# Minibinder variants against the Acetobacter outer-membrane lipoprotein carrier protein

The surface this binder covers on the Acetobacter outer-membrane lipoprotein carrier protein is built mainly from beta strands and their connecting loops. The strands present aromatic and aliphatic side chains, while the loops add charged and polar groups. The binder is a helical miniprotein of 72 residues. All structures and effects on binding described here come from computational prediction, not from experiment.

Target sequence, which may be a single domain of the protein: MVWSGMLSLAGCAGTKKPSDAGRQVQINRVEQYLRTVHLNAVPFTQLWPDGATGMGQLTYSPGYLYLFYQDPPGTELKARGLHAVYKDGQNGSETSMGLAHNPLGLLMGNPIVLSGAVMVTDVRQQPGVLQISLARAANPSQGLVTLTFADSNNTLSLSDIHVTDERRRTLEVHLLQQG

Starting binder sequence: MSPRLRRHLRRFQAVLDEHGIEIDDADRRELARLIARLTDKQFDFLLRMIAFFPESYRELFARRREERRRAQ

In silico complex, binder last:
């Protein structure tokens, strides 16, 4: 029986810190993953801080993020670099907005570099799971992005993206990947 | 103005106030037209976007005000 509670560790509770050498190895693995991954219309579910849910498909590659929503319908968020366009319904307007003051912008590097301007604040592990937290080095209190990976046969598969803002409210995105 | 739109505009203003986001009369009119066209789910989602990305929206509305000022 798979312990579903083990997969609820996206909030960092109950995971272990690697050794210093192991920490850097894991950072390098995540950096390489983010520089090379092509997620194409991967189903996701989303949980907002107020408990509301959403769902859709997520596309990600270096410097590009696209969220296409099935619920709520007609809603899209498309980002290239730190510039995003938000469409708020099939009859709504498109809104151009910046990601420079939101932790989500930490995923928008091309190439992404998990050093210098991006600070790795935490690395946690347990069997089959790797979790890494990122902040903007110049303003770490702005918030965090926490990525959770399934880690099987030395292969990472992104399973969760958590965006925590400066008020410690967390937006959770769960990817429904098969491997 | 319909009672539904009035309720939505009150909720929208409450979120703006909570996050210290100022809008001018031009944006208020445009947003009222947008909000009138949204379903309840889409409207609730818009409020969540503002509440979670308040600085992005503050910058957006400040930019829109400045653009209007320069066009005068």

At the start, binder helix 3 lays F45, M49 and F52 across a hydrophobic stretch that includes target W48, Y86, M97 and L171. Binder K41 and R48 form salt bridges with target D71 and D50, respectively, and helix 4 follows the target from T95 to H101. Each design below is made from the best design so far and compared with it, and its mutations are carried forward only if it ranks higher.

## The end of helix 3, helix 4 and helix 1

F52L, near the end of binder helix 3, leaves computed binding about the same. The phenylalanine lies against target W48, P49, V163, D165, R169, T170 and L171, of which leucine keeps W48, D165 and L171. Binder A51 loses its backbone hydrogen bond to target R169, but binder F53 gains contact with target P103 and L104, and binder E18 with target R167. These gains may offset the smaller side chain.

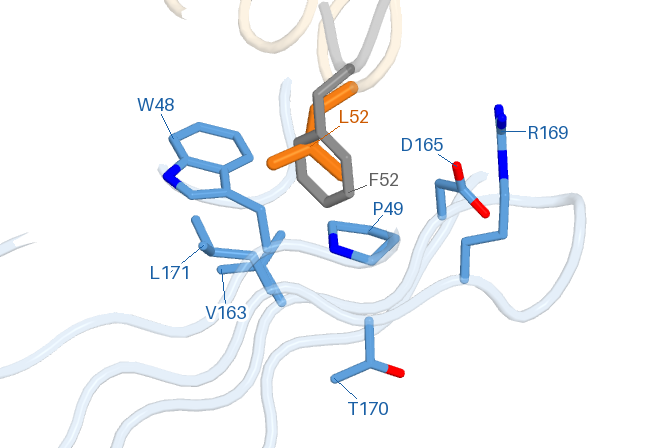
F52L with target W48, V163, D165 and L171, showing the old side chain in gray, the new one in orange and target residues in blue. Here and below, any dashes link polar atoms that lie close in one sampled model; the description keeps to bonds found in a majority of the models.

With R63K in helix 4, the design ranks about level with the start. The arginine only grazes target S96, and the lysine makes no lasting contact, so this exchange of positive side chains probably has little to disturb.

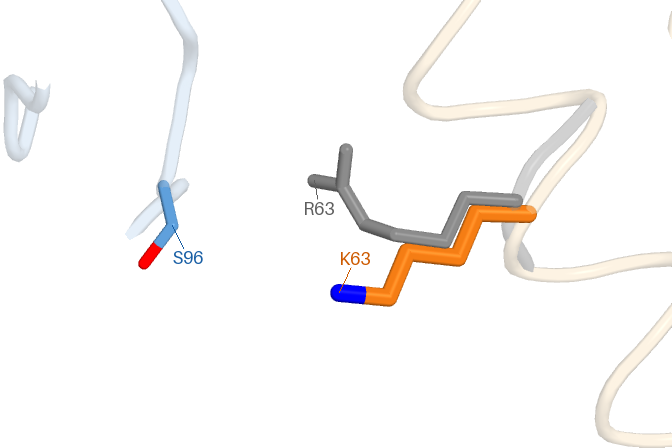
R63K beside target S96.

H19W in helix 1 and Y57V in helix 4 are together predicted to destabilize the complex. The tryptophan rests against target R167 and R169, which histidine only brushed. Valine, however, gives up the tyrosine's contact with target M97, and binder Q42 loses its hydrogen bond to the backbone of target P73. Removing the ring at position 57 is a plausible cause, although neither mutation is tested alone.

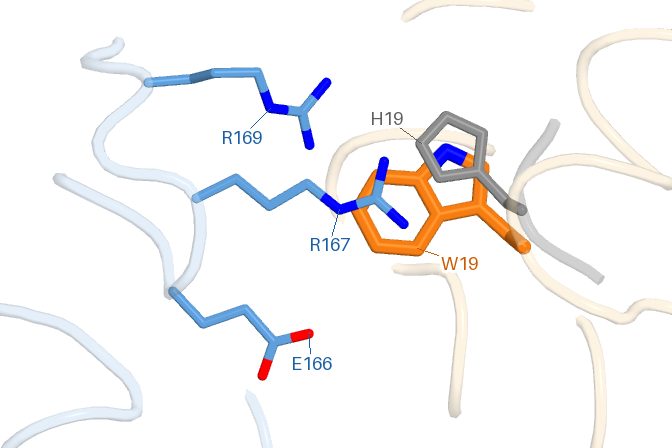
H19W with target E166, R167 and R169.

Combining F53I, in the loop after helix 3, with S56V in helix 4 sends computed binding sharply down. Binder F53 had touched target M97 and N102, while binder S56 lay against M97 and hydrogen-bonded to the backbone of target G98. The variant cannot be placed reliably, so its contacts are unknown. Losing the serine hydroxyl or crowding this junction with beta-branched side chains could each contribute.

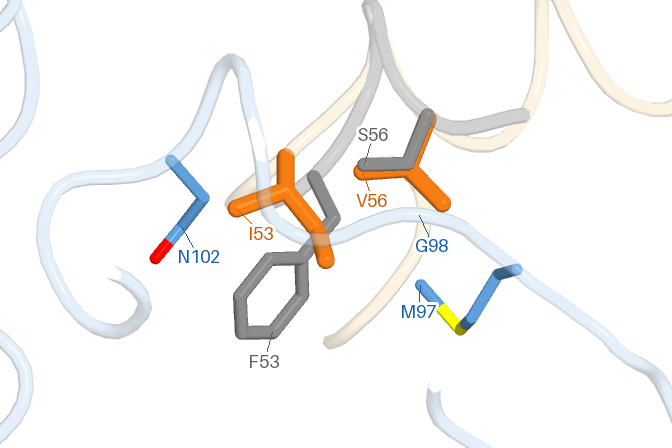
F53I and S56V laid onto the earlier design's pose, with target M97, G98 and N102.

## Helix 2 and the target segment from D88 to T95

L34R, in binder helix 2, is predicted to stabilize the complex. Leucine scarcely reached target D88, G92 and S93. Arginine lies against D88 and S93, forms a salt bridge with D88 and hydrogen-bonds to target T95. Hydrogen bonds also appear from binder R37 to target S93 and from binder Q42 to the backbone of target D88. A long, positive hydrogen-bond donor appears to suit this polar, acidic patch, and R34 is carried forward.

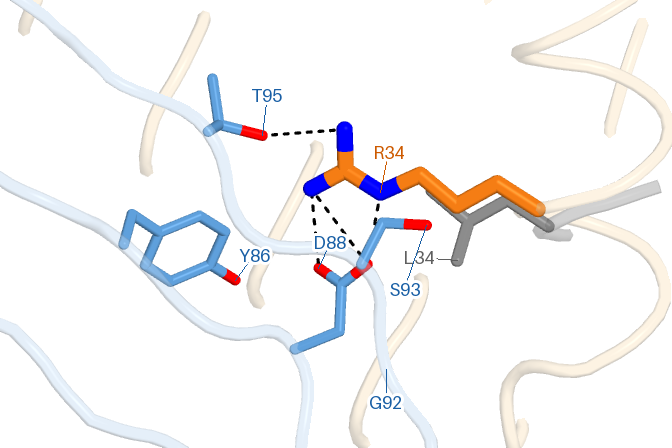
L34R among target Y86, D88, G92, S93 and T95.

## Helix 3 and its neighbors around target W48 and Y86

L46A in helix 3 ranks about the same as the R34 design. Leucine only skims target Y86, and alanine has similarly faint contact with target Y86 and D88. There seems to be little packing here to lose.

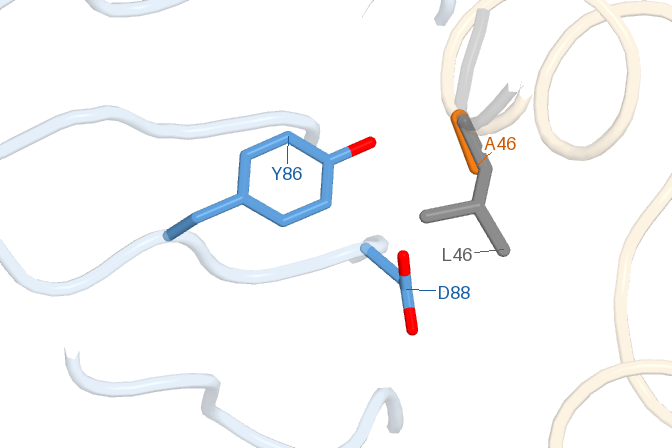
L46A near target Y86 and D88.

A design with R48P in helix 3 and F53E in the following loop ranks far lower. Binder R48 had covered target W48, D50 and A52, with a salt bridge to D50, and binder F53 had met target N102. No dependable binding geometry emerges for the variant. Proline may distort the helix, and glutamate may bring charge into a partly nonpolar site, but their effects cannot be separated.

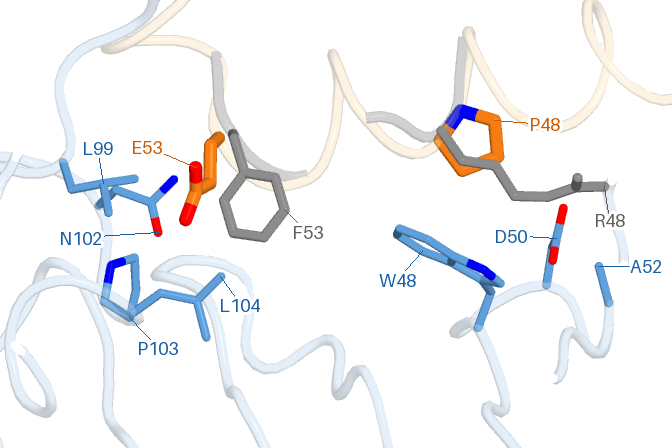
R48P and F53E placed on the earlier design's pose, with target W48, D50, A52, N102, P103 and L104.

Computed binding holds steady with A51K in helix 3 and Y57F in helix 4. Binder position 51 still hydrogen-bonds to target R169 through its backbone, an interaction available to either residue. Phenylalanine preserves the contact with target M97, suggesting that the tyrosine hydroxyl adds little.

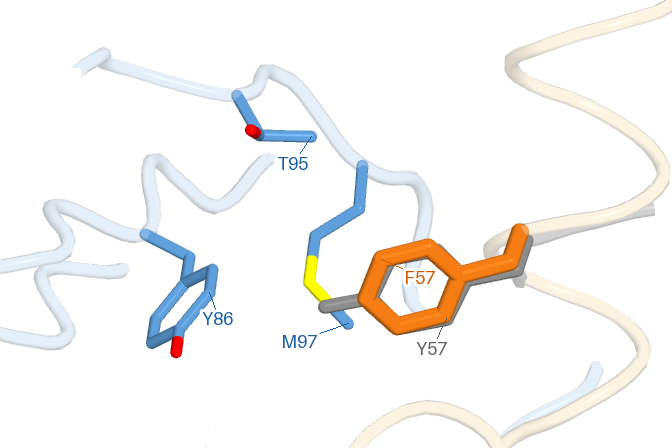
Y57F with target Y86, T95 and M97.

M49V, in helix 3, makes no appreciable difference to predicted stability. Methionine leans on target Y86, whereas valine leans on target W48. One hydrophobic contact apparently substitutes for the other.

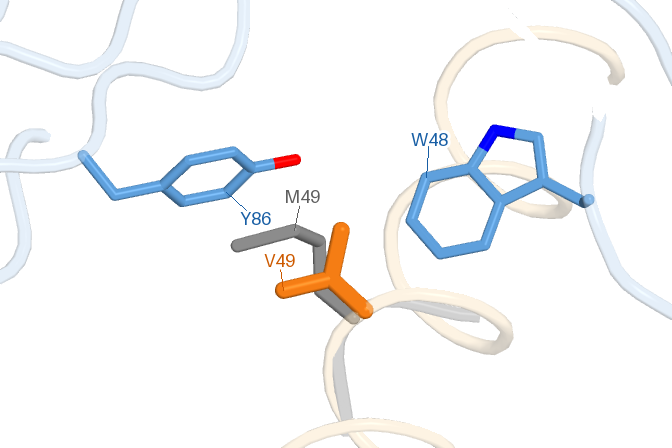
M49V with target W48 and Y86.

L46F leaves the ranking essentially unchanged. Despite its size, the ring has only the glancing contact with target Y86 that leucine had. Together with the alanine variant, this suggests that side-chain volume matters little at this helix 3 position.

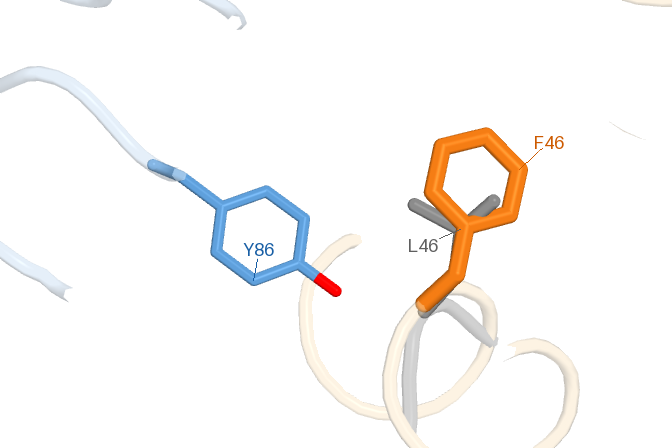
L46F beside target Y86.

Pairing K41R with F45A, both in helix 3, has little effect on computed binding. Arginine maintains the salt bridge to target D71. Binder F45 had packed against target W48, Y69, P72, T75 and Y86, while alanine merely brushes P72 and Y86. The hydrogen bonds from binder R37 to target S93 and from binder Q42 to target D88 disappear, as does the contact of binder F52 with target R169.

In return, binder M49 reaches target W48, binder F53 reaches target M97, and the backbone of binder F52 hydrogen-bonds to target N102. These shifts may compensate, though the contacts do not fully explain why so much packing can be spared.

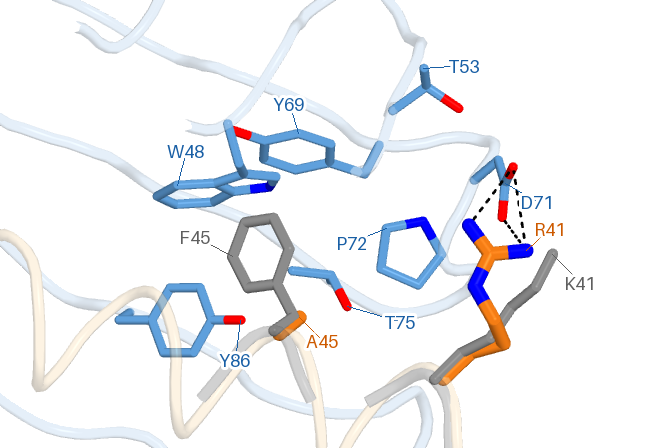
K41R and F45A with target W48, Y69, D71, P72, T75 and Y86.

F45N is predicted neither to stabilize nor to destabilize the complex noticeably. Of the ring's partners, asparagine retains only target P72, and binder Q42 again loses its bond to target D88. Binder K41 now meets target P72, and binder M49 meets target W48. Neighboring side chains seem able to fill in when position 45 shrinks. The design carrying only L34R remains the best so far.

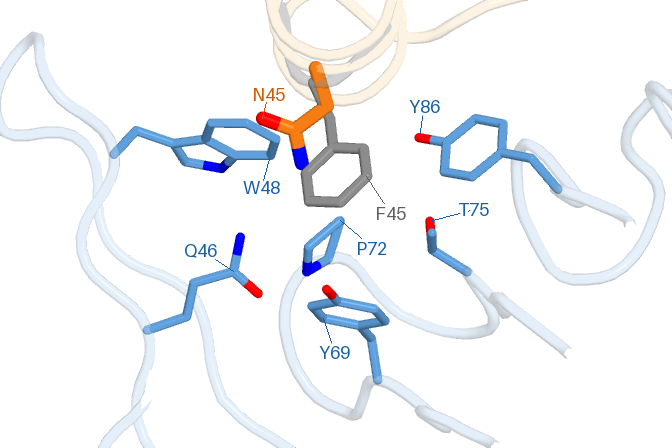
F45N with target W48, Y69, P72, T75 and Y86.

## Helix 4 along target T95 to H101

With E55N and Y57W, both in helix 4, computed binding goes up. Asparagine keeps the glutamate's contact with target H101 and adds a hydrogen bond to that residue's backbone. Tryptophan spans target Y86, T95 and M97, where tyrosine met only M97. Binder F53 also gains target L171, while binder Q42 loses its bond to target D88. The amide donor and the broader ring are both plausible contributors, and both mutations are carried forward alongside R34.

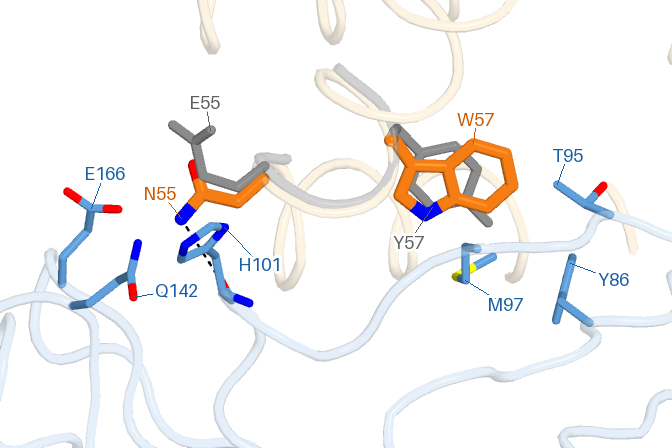
E55N and Y57W with target Y86, T95, M97 and H101.

## Helices 3 and 1 near target D50 and V163 to L171

F45I and R48N in helix 3 give a design that ranks about level with the best so far. Isoleucine holds target W48 and P72 but releases Y69, T75 and Y86. Asparagine stays against target W48, loses A52 and replaces the salt bridge to D50 with a hydrogen bond. Binder K41 adds a hydrogen bond to target T53 and packing with D71 and P72, while binder F53 leaves target L171. In this setting, target D50 seems to accept a neutral partner.

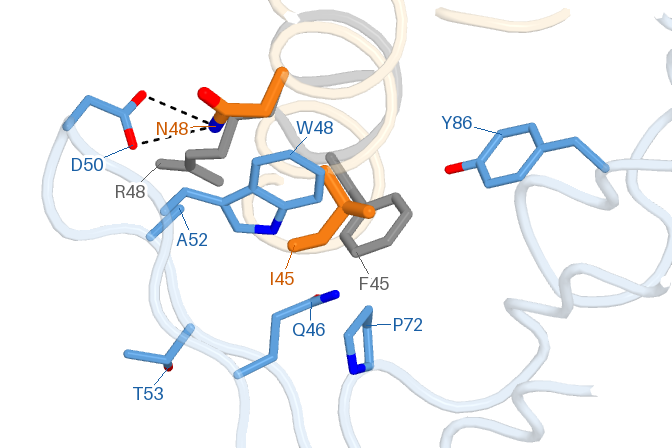
F45I and R48N with target W48, D50, A52, T53, P72 and Y86.

Predicted stability hardly moves with H19N in helix 1 and F52H in helix 3. Binder position 19 remains marginal, now brushing only target R167. Histidine at position 52 keeps target W48, V163, D165, T170 and L171, loses P49, T164 and R169, and adds a hydrogen bond to the V163 backbone. Binder F53 also reaches target V163, while the salt bridge between binder E18 and target R167 is lost. The polar ring may recover through hydrogen bonding what it gives up in packing.

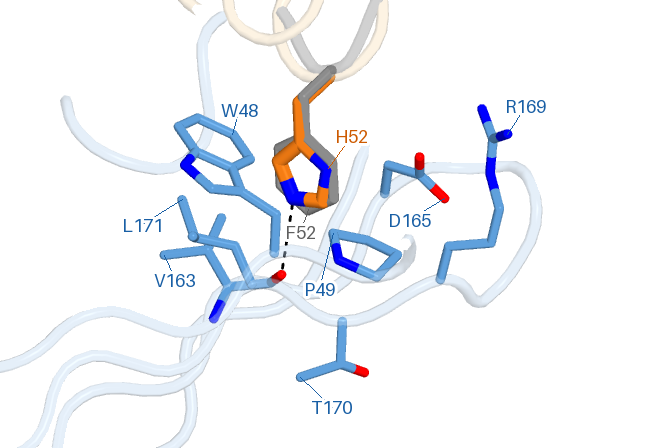
F52H among target W48, V163, D165, T170 and L171.

R48H together with F52H, both in helix 3, yields about the same computed binding as the best design so far. Binder H48 lies against target W48 and D50, with a hydrogen bond to D50 in place of the salt bridge. Binder H52 repeats its packing and its bond to the backbone of target V163. Binder F53 again gains target V163, and binder A51 loses its bond to target R169. Both sites appear to tolerate a flat side chain that can hydrogen-bond.

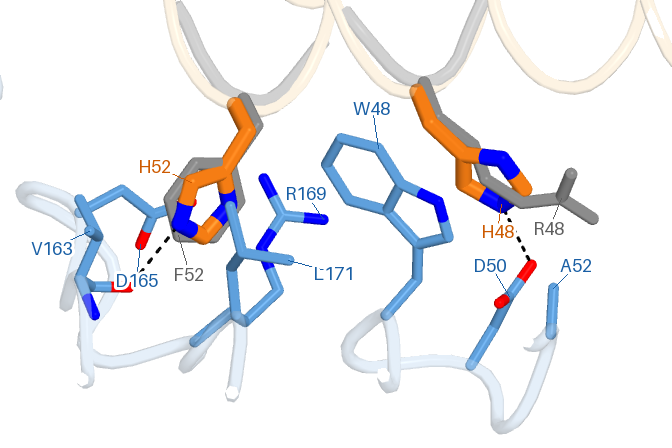
R48H and F52H with target W48, D50, V163, D165 and L171.

## Helices 2 to 4 near target T95, M97 and W48

L31F in helix 2 and L60A in helix 4 are together predicted to stabilize the complex. Binder L31 had no persistent target contact, and phenylalanine just reaches target T95. At binder position 60, leucine's contact with target T95 gives way to alanine's with target M97. Binder R34 loses its salt bridge to target D88 and gains a hydrogen bond to the backbone of target E94. Binder Q42 gains a bond to the backbone of target P73, and binder E59 loses packing against target H101.

Enlarging one side chain while shrinking the other may let the helices settle better on this strand, but the contacts offer no clear explanation. Both mutations are carried forward.

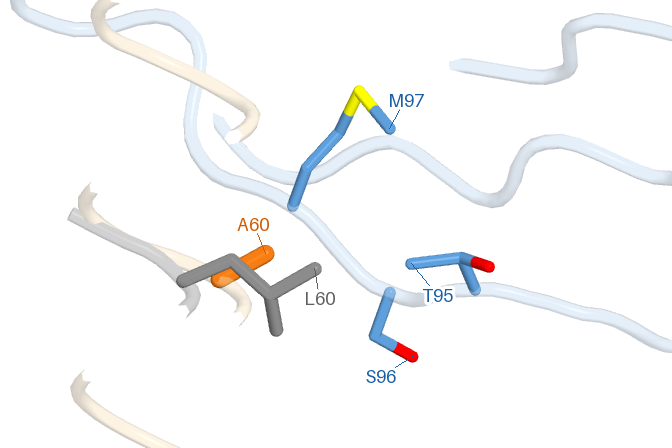
L60A with target T95, S96 and M97.

F52R in helix 3, combined with A60L in helix 4, ranks far lower. Binder F52 had been nested among target W48, P49, V163 to D165 and R169 to L171, and binder A60 had touched target M97. The prediction finds no trustworthy placement for the variant. Leucine at position 60 was compatible with earlier designs, so suspicion falls on arginine, whose charge would enter a largely nonpolar pocket near target R169. Leucine could also crowd binder F31, however, and neither mutation is isolated.

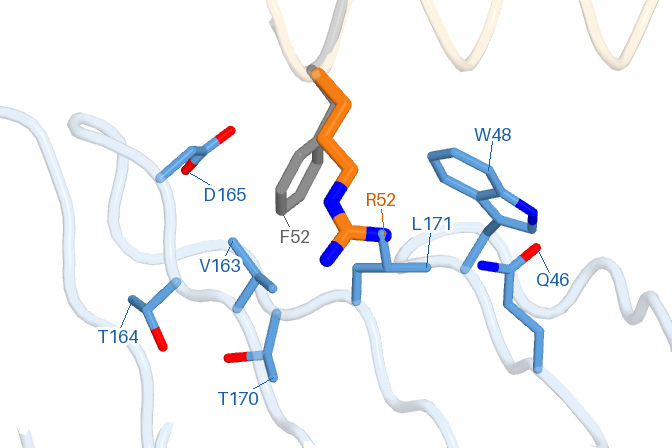
F52R overlaid on the earlier design's pose, with target W48, V163, T164, D165, T170 and L171.

## The interface as a whole

The best design overall carries L31F, L34R, E55N, Y57W and L60A. It ranks far higher than the start, and its interface is predicted with confidence.

Final binder sequence: MSPRLRRHLRRFQAVLDEHGIEIDDADRREFARRIARLTDKQFDFLLRMIAFFPNSWREAFARRREERRRAQ

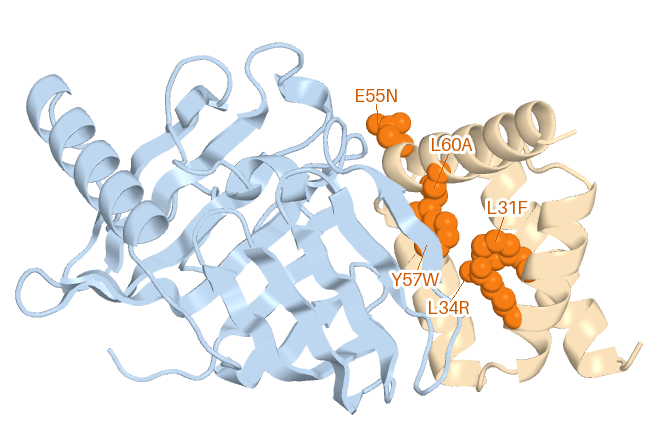
The whole final complex, with the target in pale blue, the binder in pale orange and the side chains that differ from the start as orange spheres.

The predictions favor a binder that covers target W48, Y86 and L171 with helix 3 and its following loop, and grips the segment from target S93 to N102 with helices 2 and 4. On helix 2, they favor arginine at position 34, the only improvement traced to a single mutation. Its reach and hydrogen bonding probably matter more than any one salt bridge, since the final design lacks the bridge to target D88. On helix 4, they favor an amide at position 55 for the backbone of target H101, paired with a broad aromatic at position 57 over target Y86, T95 and M97. A small residue at binder position 60 is favored in combination with phenylalanine at 31.

Binder helix 3 allows more latitude. Position 52 accepts phenylalanine, leucine or histidine, position 48 accepts hydrogen-bond donors for target D50, and position 41 pairs with target D71 as either lysine or arginine. Binder positions 45, 46 and 49 tolerate every replacement tried, so extensive contact, as at F45, does not by itself make a residue essential.

The predictions argue for keeping binder F53 and S56, and for avoiding proline within helix 3, arginine at position 52 and loss of the ring at position 57. Each of these cautions is inferred from a design with paired mutations, so the share belonging to any one residue remains uncertain.